Student: Which surface does this minibinder cover on its target, a bacterial Rrf2 family transcriptional regulator?

The target is: MIRTHKKEQYALRAMLELAKKSGKGPTKISDIAAAQAIPIRFLEVILSQLKASGFVDSKRGFYGGYYLLRPPDQITVGDVLRFMQGDEDPAHRVSCMSKKECPFNCDCAFVPMWTKLNKAVFKIYDETSFQDLLNIERRRH

The 66-residue starting binder is: PDNYDYRSEYFRISMRLFAQIEAAKASGGSEAEIQELKRQRAEAFQDYVRKKKEYMARQRAEEAAQ

Folding the sequences together gives this model.
Amino acid sequence: MIRTHKKEQYALRAMLELAKKSGKGPTKISDIAAAQAIPIRFLEVILSQLKASGFVDSKRGFYGGYYLLRPPDQITVGDVLRFMQGDEDPAHRVSCMSKKECPFNCDCAFVPMWTKLNKAVFKIYDETSFQDLLNIERRRH
Amino acid sequence: PDNYDYRSEYFRISMRLFAQIEAAKASGGSEAEIQELKRQRAEAFQDYVRKKKEYMARQRAEEAAQ
Repeated sequence: MIRTHKKEQYALRAMLELAKKSGKGPTKISDIAAAQAIPIRFLEVILSQLKASGFVDSKRGFYGGYYLLRPPDQITVGDVLRFMQGDEDPAHRVSCMSKKECPFNCDCAFVPMWTKLNKAVFKIYDETSFQDLLNIERRRH
Repeated sequence: PDNYDYRSEYFRISMRLFAQIEAAKASGGSEAEIQELKRQRAEAFQDYVRKKKEYMARQRAEEAAQ
């Protein structure tokens, strides 16, 4: 089972909205929240973390808000997910349980299979830029 | 392979520079100092993009050889 936390899902949605507005000035947090259906309290924490990642910055003032600090074609889904997870072992993204919760210390006969699955899943994530996602969204609209 | 190494390196550098930028803003540091730190952060990101492209190219080559 692929495990993606709600916070990570919201982070991807926030990044997509900022990518959509790239080059059009800062976007207010309330507009991001409304456009992507993200609870504002989650979004505040997420944007603070994304600023620390170097993907997002903010501008103060009446015309302020948030914006992508880097081009959408240089940031991938995998970049955001790996930052939001920290040092979590990729072999546990697609697994029966987390490494800390496994009574076998994730050293069992299923580990080679989970490792292969995680590698394949993260290949897709790492190859999917936010520009790719924008291109898909434009075709659907 | 060590895709974590270049990613972890970038995130560590980026977060350190972010903290230095925020500290400079809070202490009334010069605009020139803040812009130099921002330039260094942008440079670290470009190095990360380059290393990621190199890693992805190696992975594709390994798959083609199998």

Tutor: Two binder helices cover the target's Lys51 to Phe55 segment and a neighboring patch that includes Arg70, Gln74, Asp79, Arg82, Phe83 and Asp126. All the structures and binding effects we discuss are inferred by computation, not observed.

Student: The first step is R7E. Binder Arg7, in helix 1, lies against target Arg82 and forms a salt bridge with Asp126. Does the mutation raise, lower or preserve binding?

Tutor: It lowers predicted binding sharply, and no reliable pose emerges. Glutamate might suit Arg82, but it probably turns the attraction to Asp126 into repulsion. Arg7 stays.

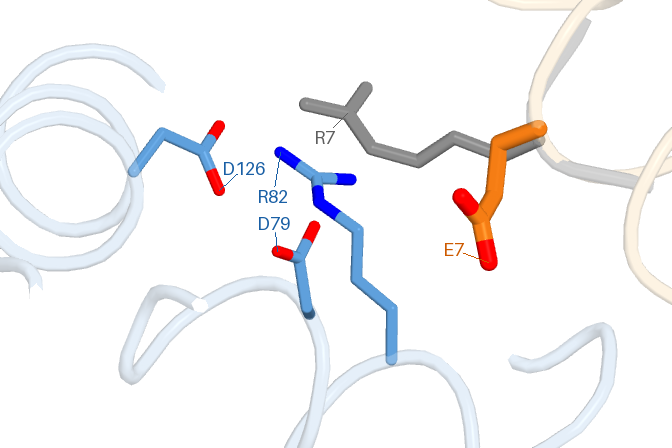
R7E is overlaid on the earlier pose near target Asp79, Arg82 and Asp126, with the old side chain gray, the new one orange and target residues blue. Here and below, any dashes link polar atoms that lie close in one sampled model; some don't hold up in repeat predictions, and the text doesn't count them.

Student: Binder Phe18, in helix 1, rests against target Lys51 and Ala52. Is F18H harmful or helpful?

Tutor: Helpful, the predictions say, and it becomes the running best. Histidine keeps both neighbors. Elsewhere, binder Ser14 gains hydrogen bonds to the target backbone and binder Arg41 pairs with target Asp57, though some other contacts lapse. A smaller, more polar ring may let the helices settle more favorably.

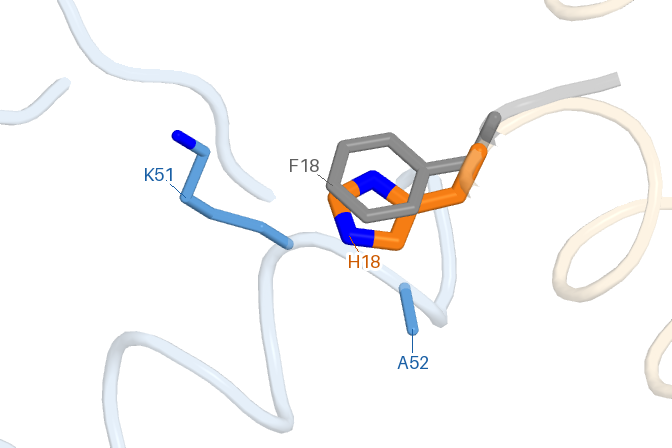
F18H is shown beside target Lys51 and Ala52.

Student: Binder Lys52, in helix 2, forms a salt bridge with target Asp79. If we introduce K52R, should we expect improvement?

Tutor: No, expect no meaningful change. Arginine keeps the bridge and adds a hydrogen bond to the backbone of target Gln74. The shared positive charge seems to be what counts, and Lys52 stays.

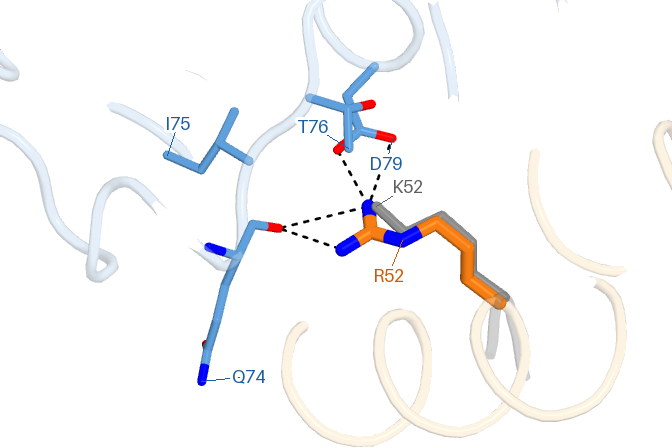
K52R is shown with target Gln74, Ile75, Thr76 and Asp79.

Student: Binder Arg41, in helix 2, pairs with target Asp57, touches Leu69 and makes a backbone hydrogen bond with Arg70, despite their like charges. What does R41D do to binding?

Tutor: It greatly lowers predicted binding, leaving the placement uncertain. Aspartate could complement Arg70, but losing arginine's reach and its attraction to Asp57 likely costs far more. Arg41 stays.

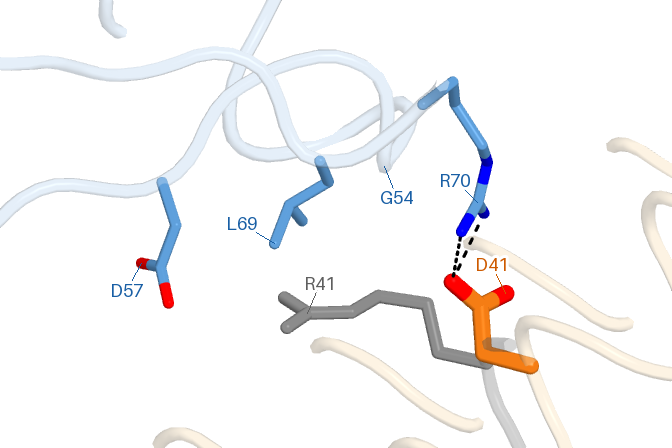
R41D is shown with target Gly54, Asp57, Leu69 and Arg70.

Student: Binder Gln46, in helix 2, only grazes target Gln74. Does Q46I help or harm?

Tutor: Neither, by prediction. Isoleucine brushes target Arg70 instead, and trading one marginal contact for another probably matters little. The running best keeps Gln46.

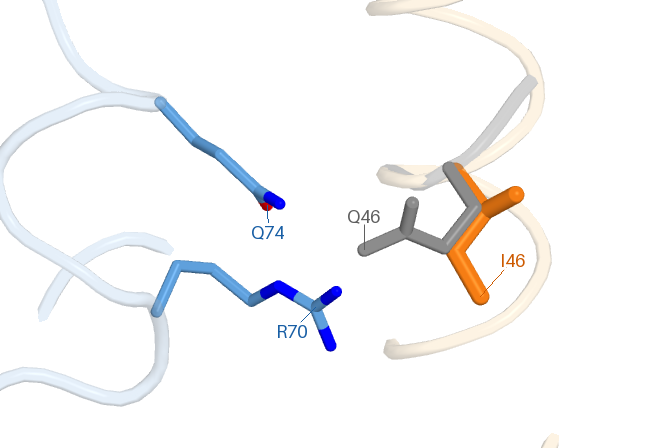
Q46I is shown near target Arg70 and Gln74.

Student: Back at binder Arg7, against target Arg82 and Asp126, should we expect R7K to improve things?

Tutor: No, expect a steep decline, so Arg7 stays. Lysine keeps both the packing and the salt bridge, so its contacts don't explain the drop. Charge alone appears insufficient, and arginine's broad, flat guanidinium group may offer better geometry.

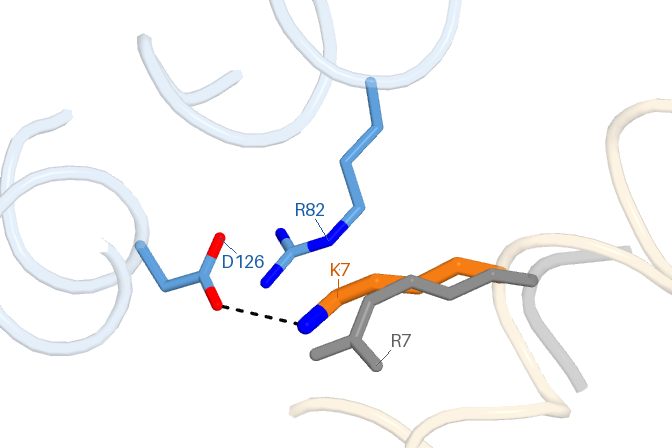
R7K is shown with target Arg82 and Asp126.

Student: Binder Ser14, in helix 1, hydrogen-bonds to the backbone of target Ala52, Ser53 and Gly54. Does S14H raise, lower or preserve binding?

Tutor: It lowers modelled binding severely, with no dependable pose. Serine's small hydroxyl can nestle against the backbone, where a ring probably has no room. Ser14 stays.

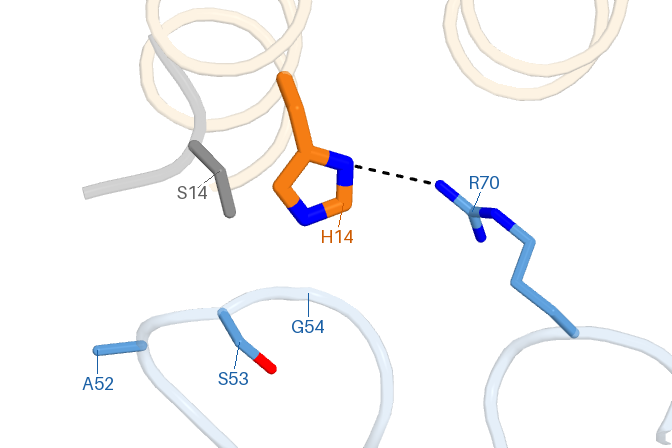
S14H is shown with target Ala52, Ser53, Gly54 and Arg70.

Student: Binder His18 leans on target Lys51 and Ala52. Is H18V harmful or helpful?

Tutor: Very harmful, in the prediction. Valine touches the same residues, so the cause is unclear. Its branched shape may replace a flat ring poorly, and it is generally less comfortable in a helix. His18 stays.

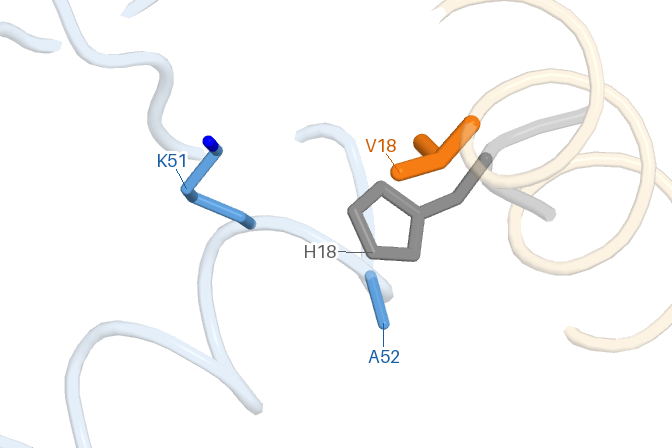
H18V is shown beside target Lys51 and Ala52.

Student: Binder Met15, in helix 1, sits against target Phe83. If we introduce M15K, should the binder improve?

Tutor: Yes, improvement is expected, and M15K joins F18H in the running best. Lysine still meets Phe83, and no new contact accounts for the gain. Perhaps its carbon chain covers the ring while its charged tip suits the surrounding water.

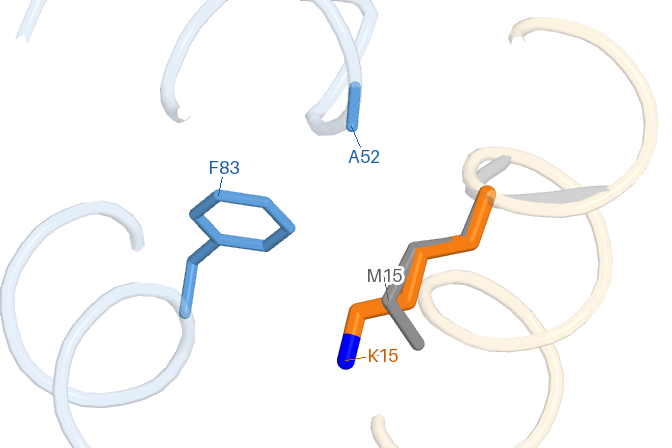
M15K is shown with target Ala52 and Phe83.

Student: Binder Tyr4, early in helix 1, just skims target Arg82 and Pro90. How does Y4F affect binding?

Tutor: It preserves predicted binding. Phenylalanine finds no lasting contact, while binder Gln46 gains a hydrogen bond to target Gln74. The tyrosine hydroxyl seems to contribute little in this design, but Tyr4 is carried forward.

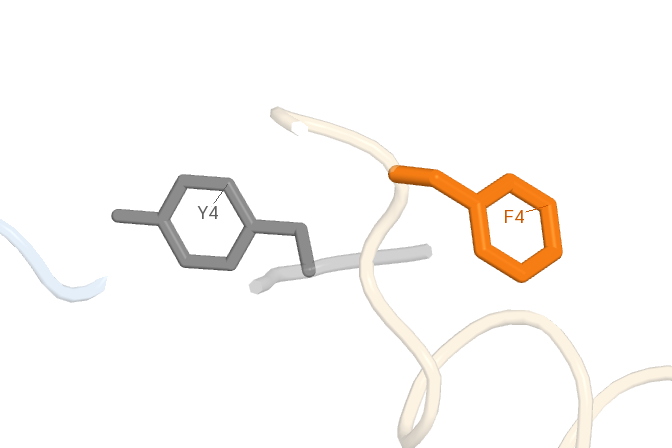
Y4F is shown with the old binder overlaid on the new pose.

Student: Take binder His18 again, against target Lys51 and Ala52. Does H18M help or harm?

Tutor: It is predicted to harm greatly, so His18 stays. Methionine keeps those neighbors, but binder Arg41 leaves target Gly54, Asp57 and Leu69 for the backbone of Lys51 and Ala52. Position 18 may influence how helix 2 sits, though valine fares badly without that shift.

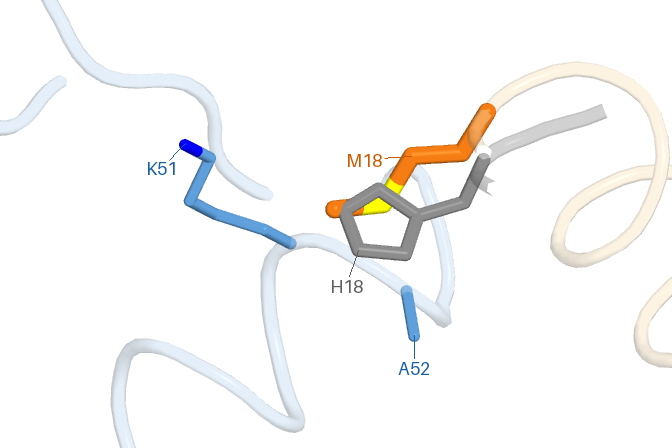
H18M is shown beside target Lys51 and Ala52.

Student: Binder Phe11, in helix 1, presses against target Arg82 and Phe83. Should we expect F11K to be an improvement?

Tutor: No, expect a decline. Lysine reaches Phe83 but not Arg82, and binder Ser14 loses its hydrogen bonds to target Ser53 and Gly54. The ring may brace the helix so that the serine lines up. Phe11 stays.

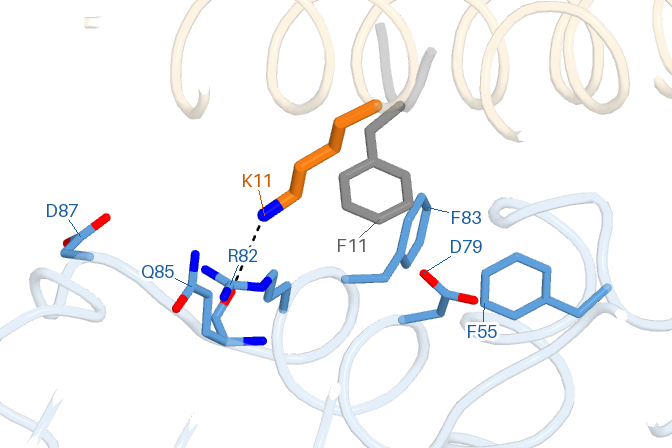
F11K is shown amid target residues including Phe55, Asp79, Arg82 and Phe83.

Student: And F11V, at that same contact with target Arg82 and Phe83? Does binding rise, fall or hold?

Tutor: Predicted binding falls a long way. Valine retains only Phe83, and the same Ser14 bonds disappear. Being hydrophobic is apparently not enough without the ring's size and reach, so Phe11 remains.

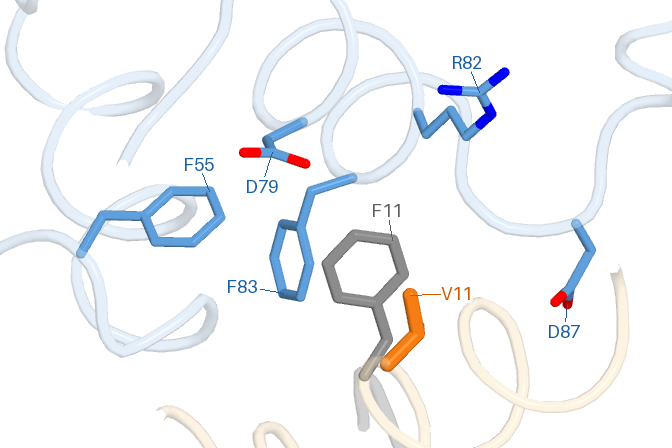
F11V is shown amid target residues including Phe55, Arg82 and Phe83.

Student: Binder Tyr48, in helix 2, lies against target Asp79 and hydrogen-bonds to it. Is Y48I harmful or helpful?

Tutor: Strongly harmful, as computed, with no trustworthy pose. Isoleucine is shorter and has no hydroxyl, which probably deprives the carboxylate of an important partner. Tyr48 stays.

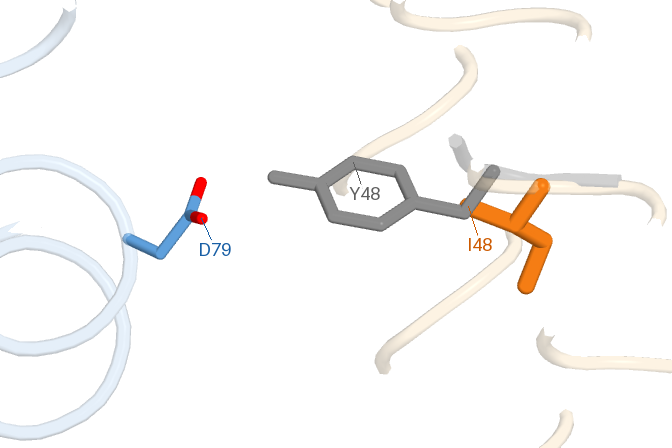
Y48I is shown with target Asp79.

Student: If F11R replaces the binder ring that meets target Arg82 and Phe83, should we expect improvement?

Tutor: No, expect a decline. Arginine touches target Phe83 and Gly86 and hydrogen-bonds to the Phe83 backbone, yet binder Ser14 again loses its bonds to Ser53 and Gly54. Long side chains may replace some of the ring's bulk, but seemingly not its shape. Phe11 stays.

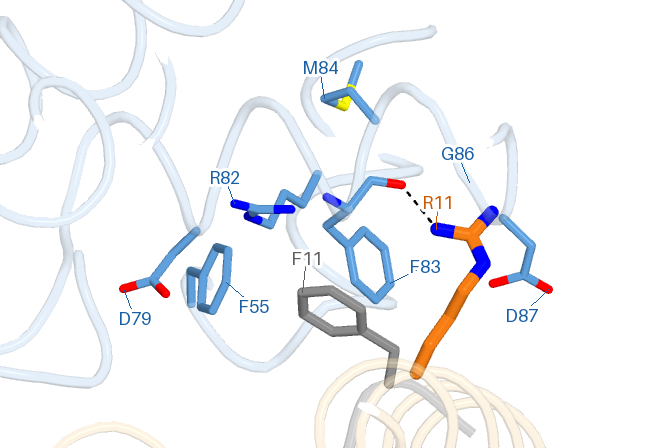
F11R is shown amid target residues including Arg82, Phe83 and Gly86.

Student: Binder Arg41 now touches target Gly54 and Leu69 and bridges to Asp57, close to Arg70. Does R41P raise, lower or preserve binding?

Tutor: It lowers expected binding drastically. Proline merely grazes Arg70 and may also distort helix 2. Like aspartate, it cannot pair with Asp57, which suggests a need for a long, positive side chain. Arg41 stays.

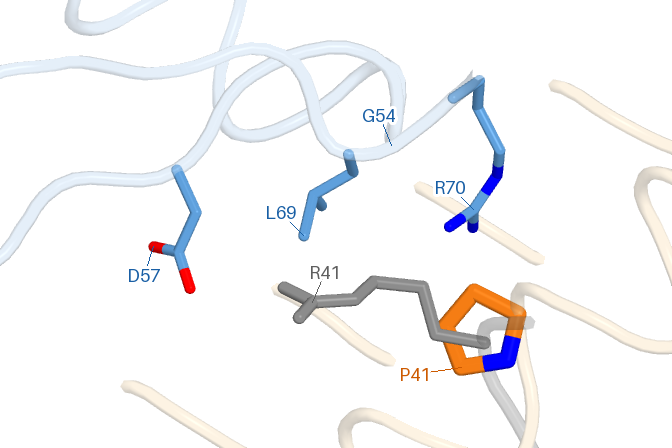
R41P is shown with target Gly54, Asp57, Leu69 and Arg70.

Student: Binder Asn3, at the start of helix 1, has no consistent contact with the target. Is N3L harmful or helpful?

Tutor: Helpful, according to the predictions, and it enters the running best. Leucine settles against target Asp126. Binder Tyr4 gains hydrogen bonds to the backbone of target Asp87 and Glu88, and binder Arg7 now meets target Asp79, though binder Arg41 loses some packing. The added nonpolar surface may help seat this end of the helix.

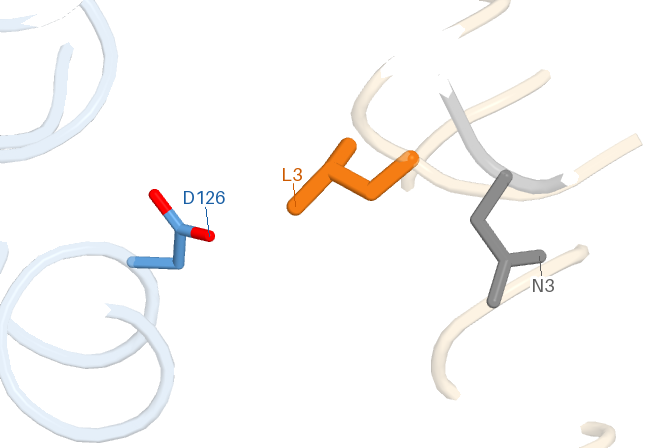
N3L is shown near target Asp126, with the old binder overlaid on the new pose.

Student: Binder Ala42, in helix 2, lightly touches target Arg70. If we introduce A42K, should the binder improve?

Tutor: No, expect about the same. Lysine makes fuller contact with Arg70, but their like charges may cancel any benefit. Ala42 stays.

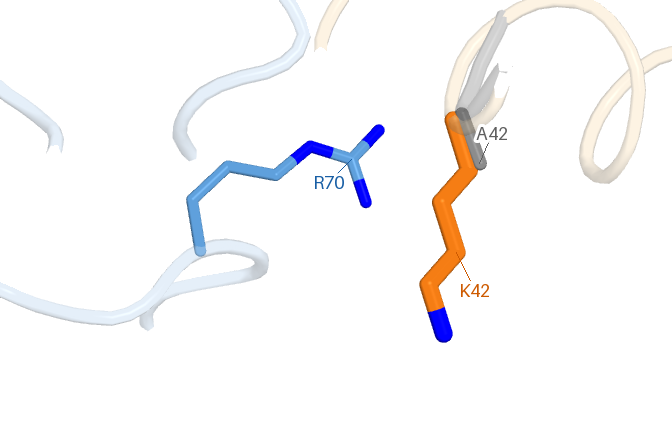
A42K is shown with target Arg70.

Student: Which design comes out best overall?

Tutor: N3L+M15K+F18H, which is predicted to bind far better than the start and has a confidently modelled interface.

Its sequence is: PDLYDYRSEYFRISKRLHAQIEAAKASGGSEAEIQELKRQRAEAFQDYVRKKKEYMARQRAEEAAQ

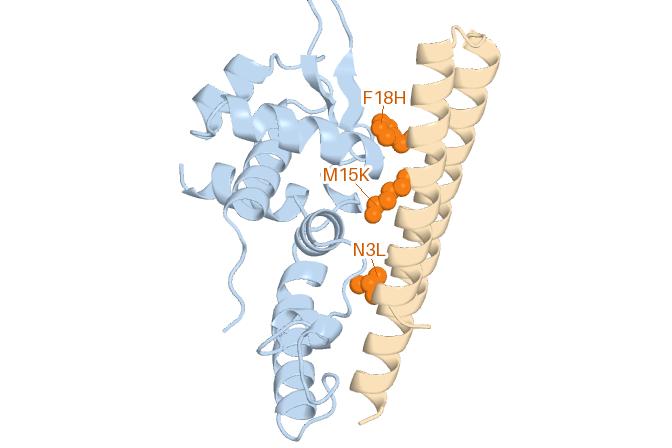
The final complex has the target in pale blue and the binder in pale orange, with the side chains changed by N3L+M15K+F18H as orange spheres.

Student: So what does this target want from a binder?

Tutor: The predictions favor specific partners for its aspartates: binder Arg7 for target Asp126 and Asp79, binder Arg41 for Asp57, and binder Tyr48 with lysine or arginine at 52 for Asp79. Along helix 1, they favor an aromatic ring at 11 against target Phe55, Arg82 and Phe83, a small hydroxyl at 14 against the target backbone, and histidine at 18 beside target Lys51 and Ala52. Leucine at 3 and lysine at 15 each add a predicted gain, while positions 4, 42 and 46 tolerate the mutations tried without benefit.

They disfavor acids at 7 or 41, proline at 41, bulk at 14, and giving up the rings at 11, 18 or 48. Even lysine at 7 fares poorly, which suggests that a side chain's shape matters here as well as its charge.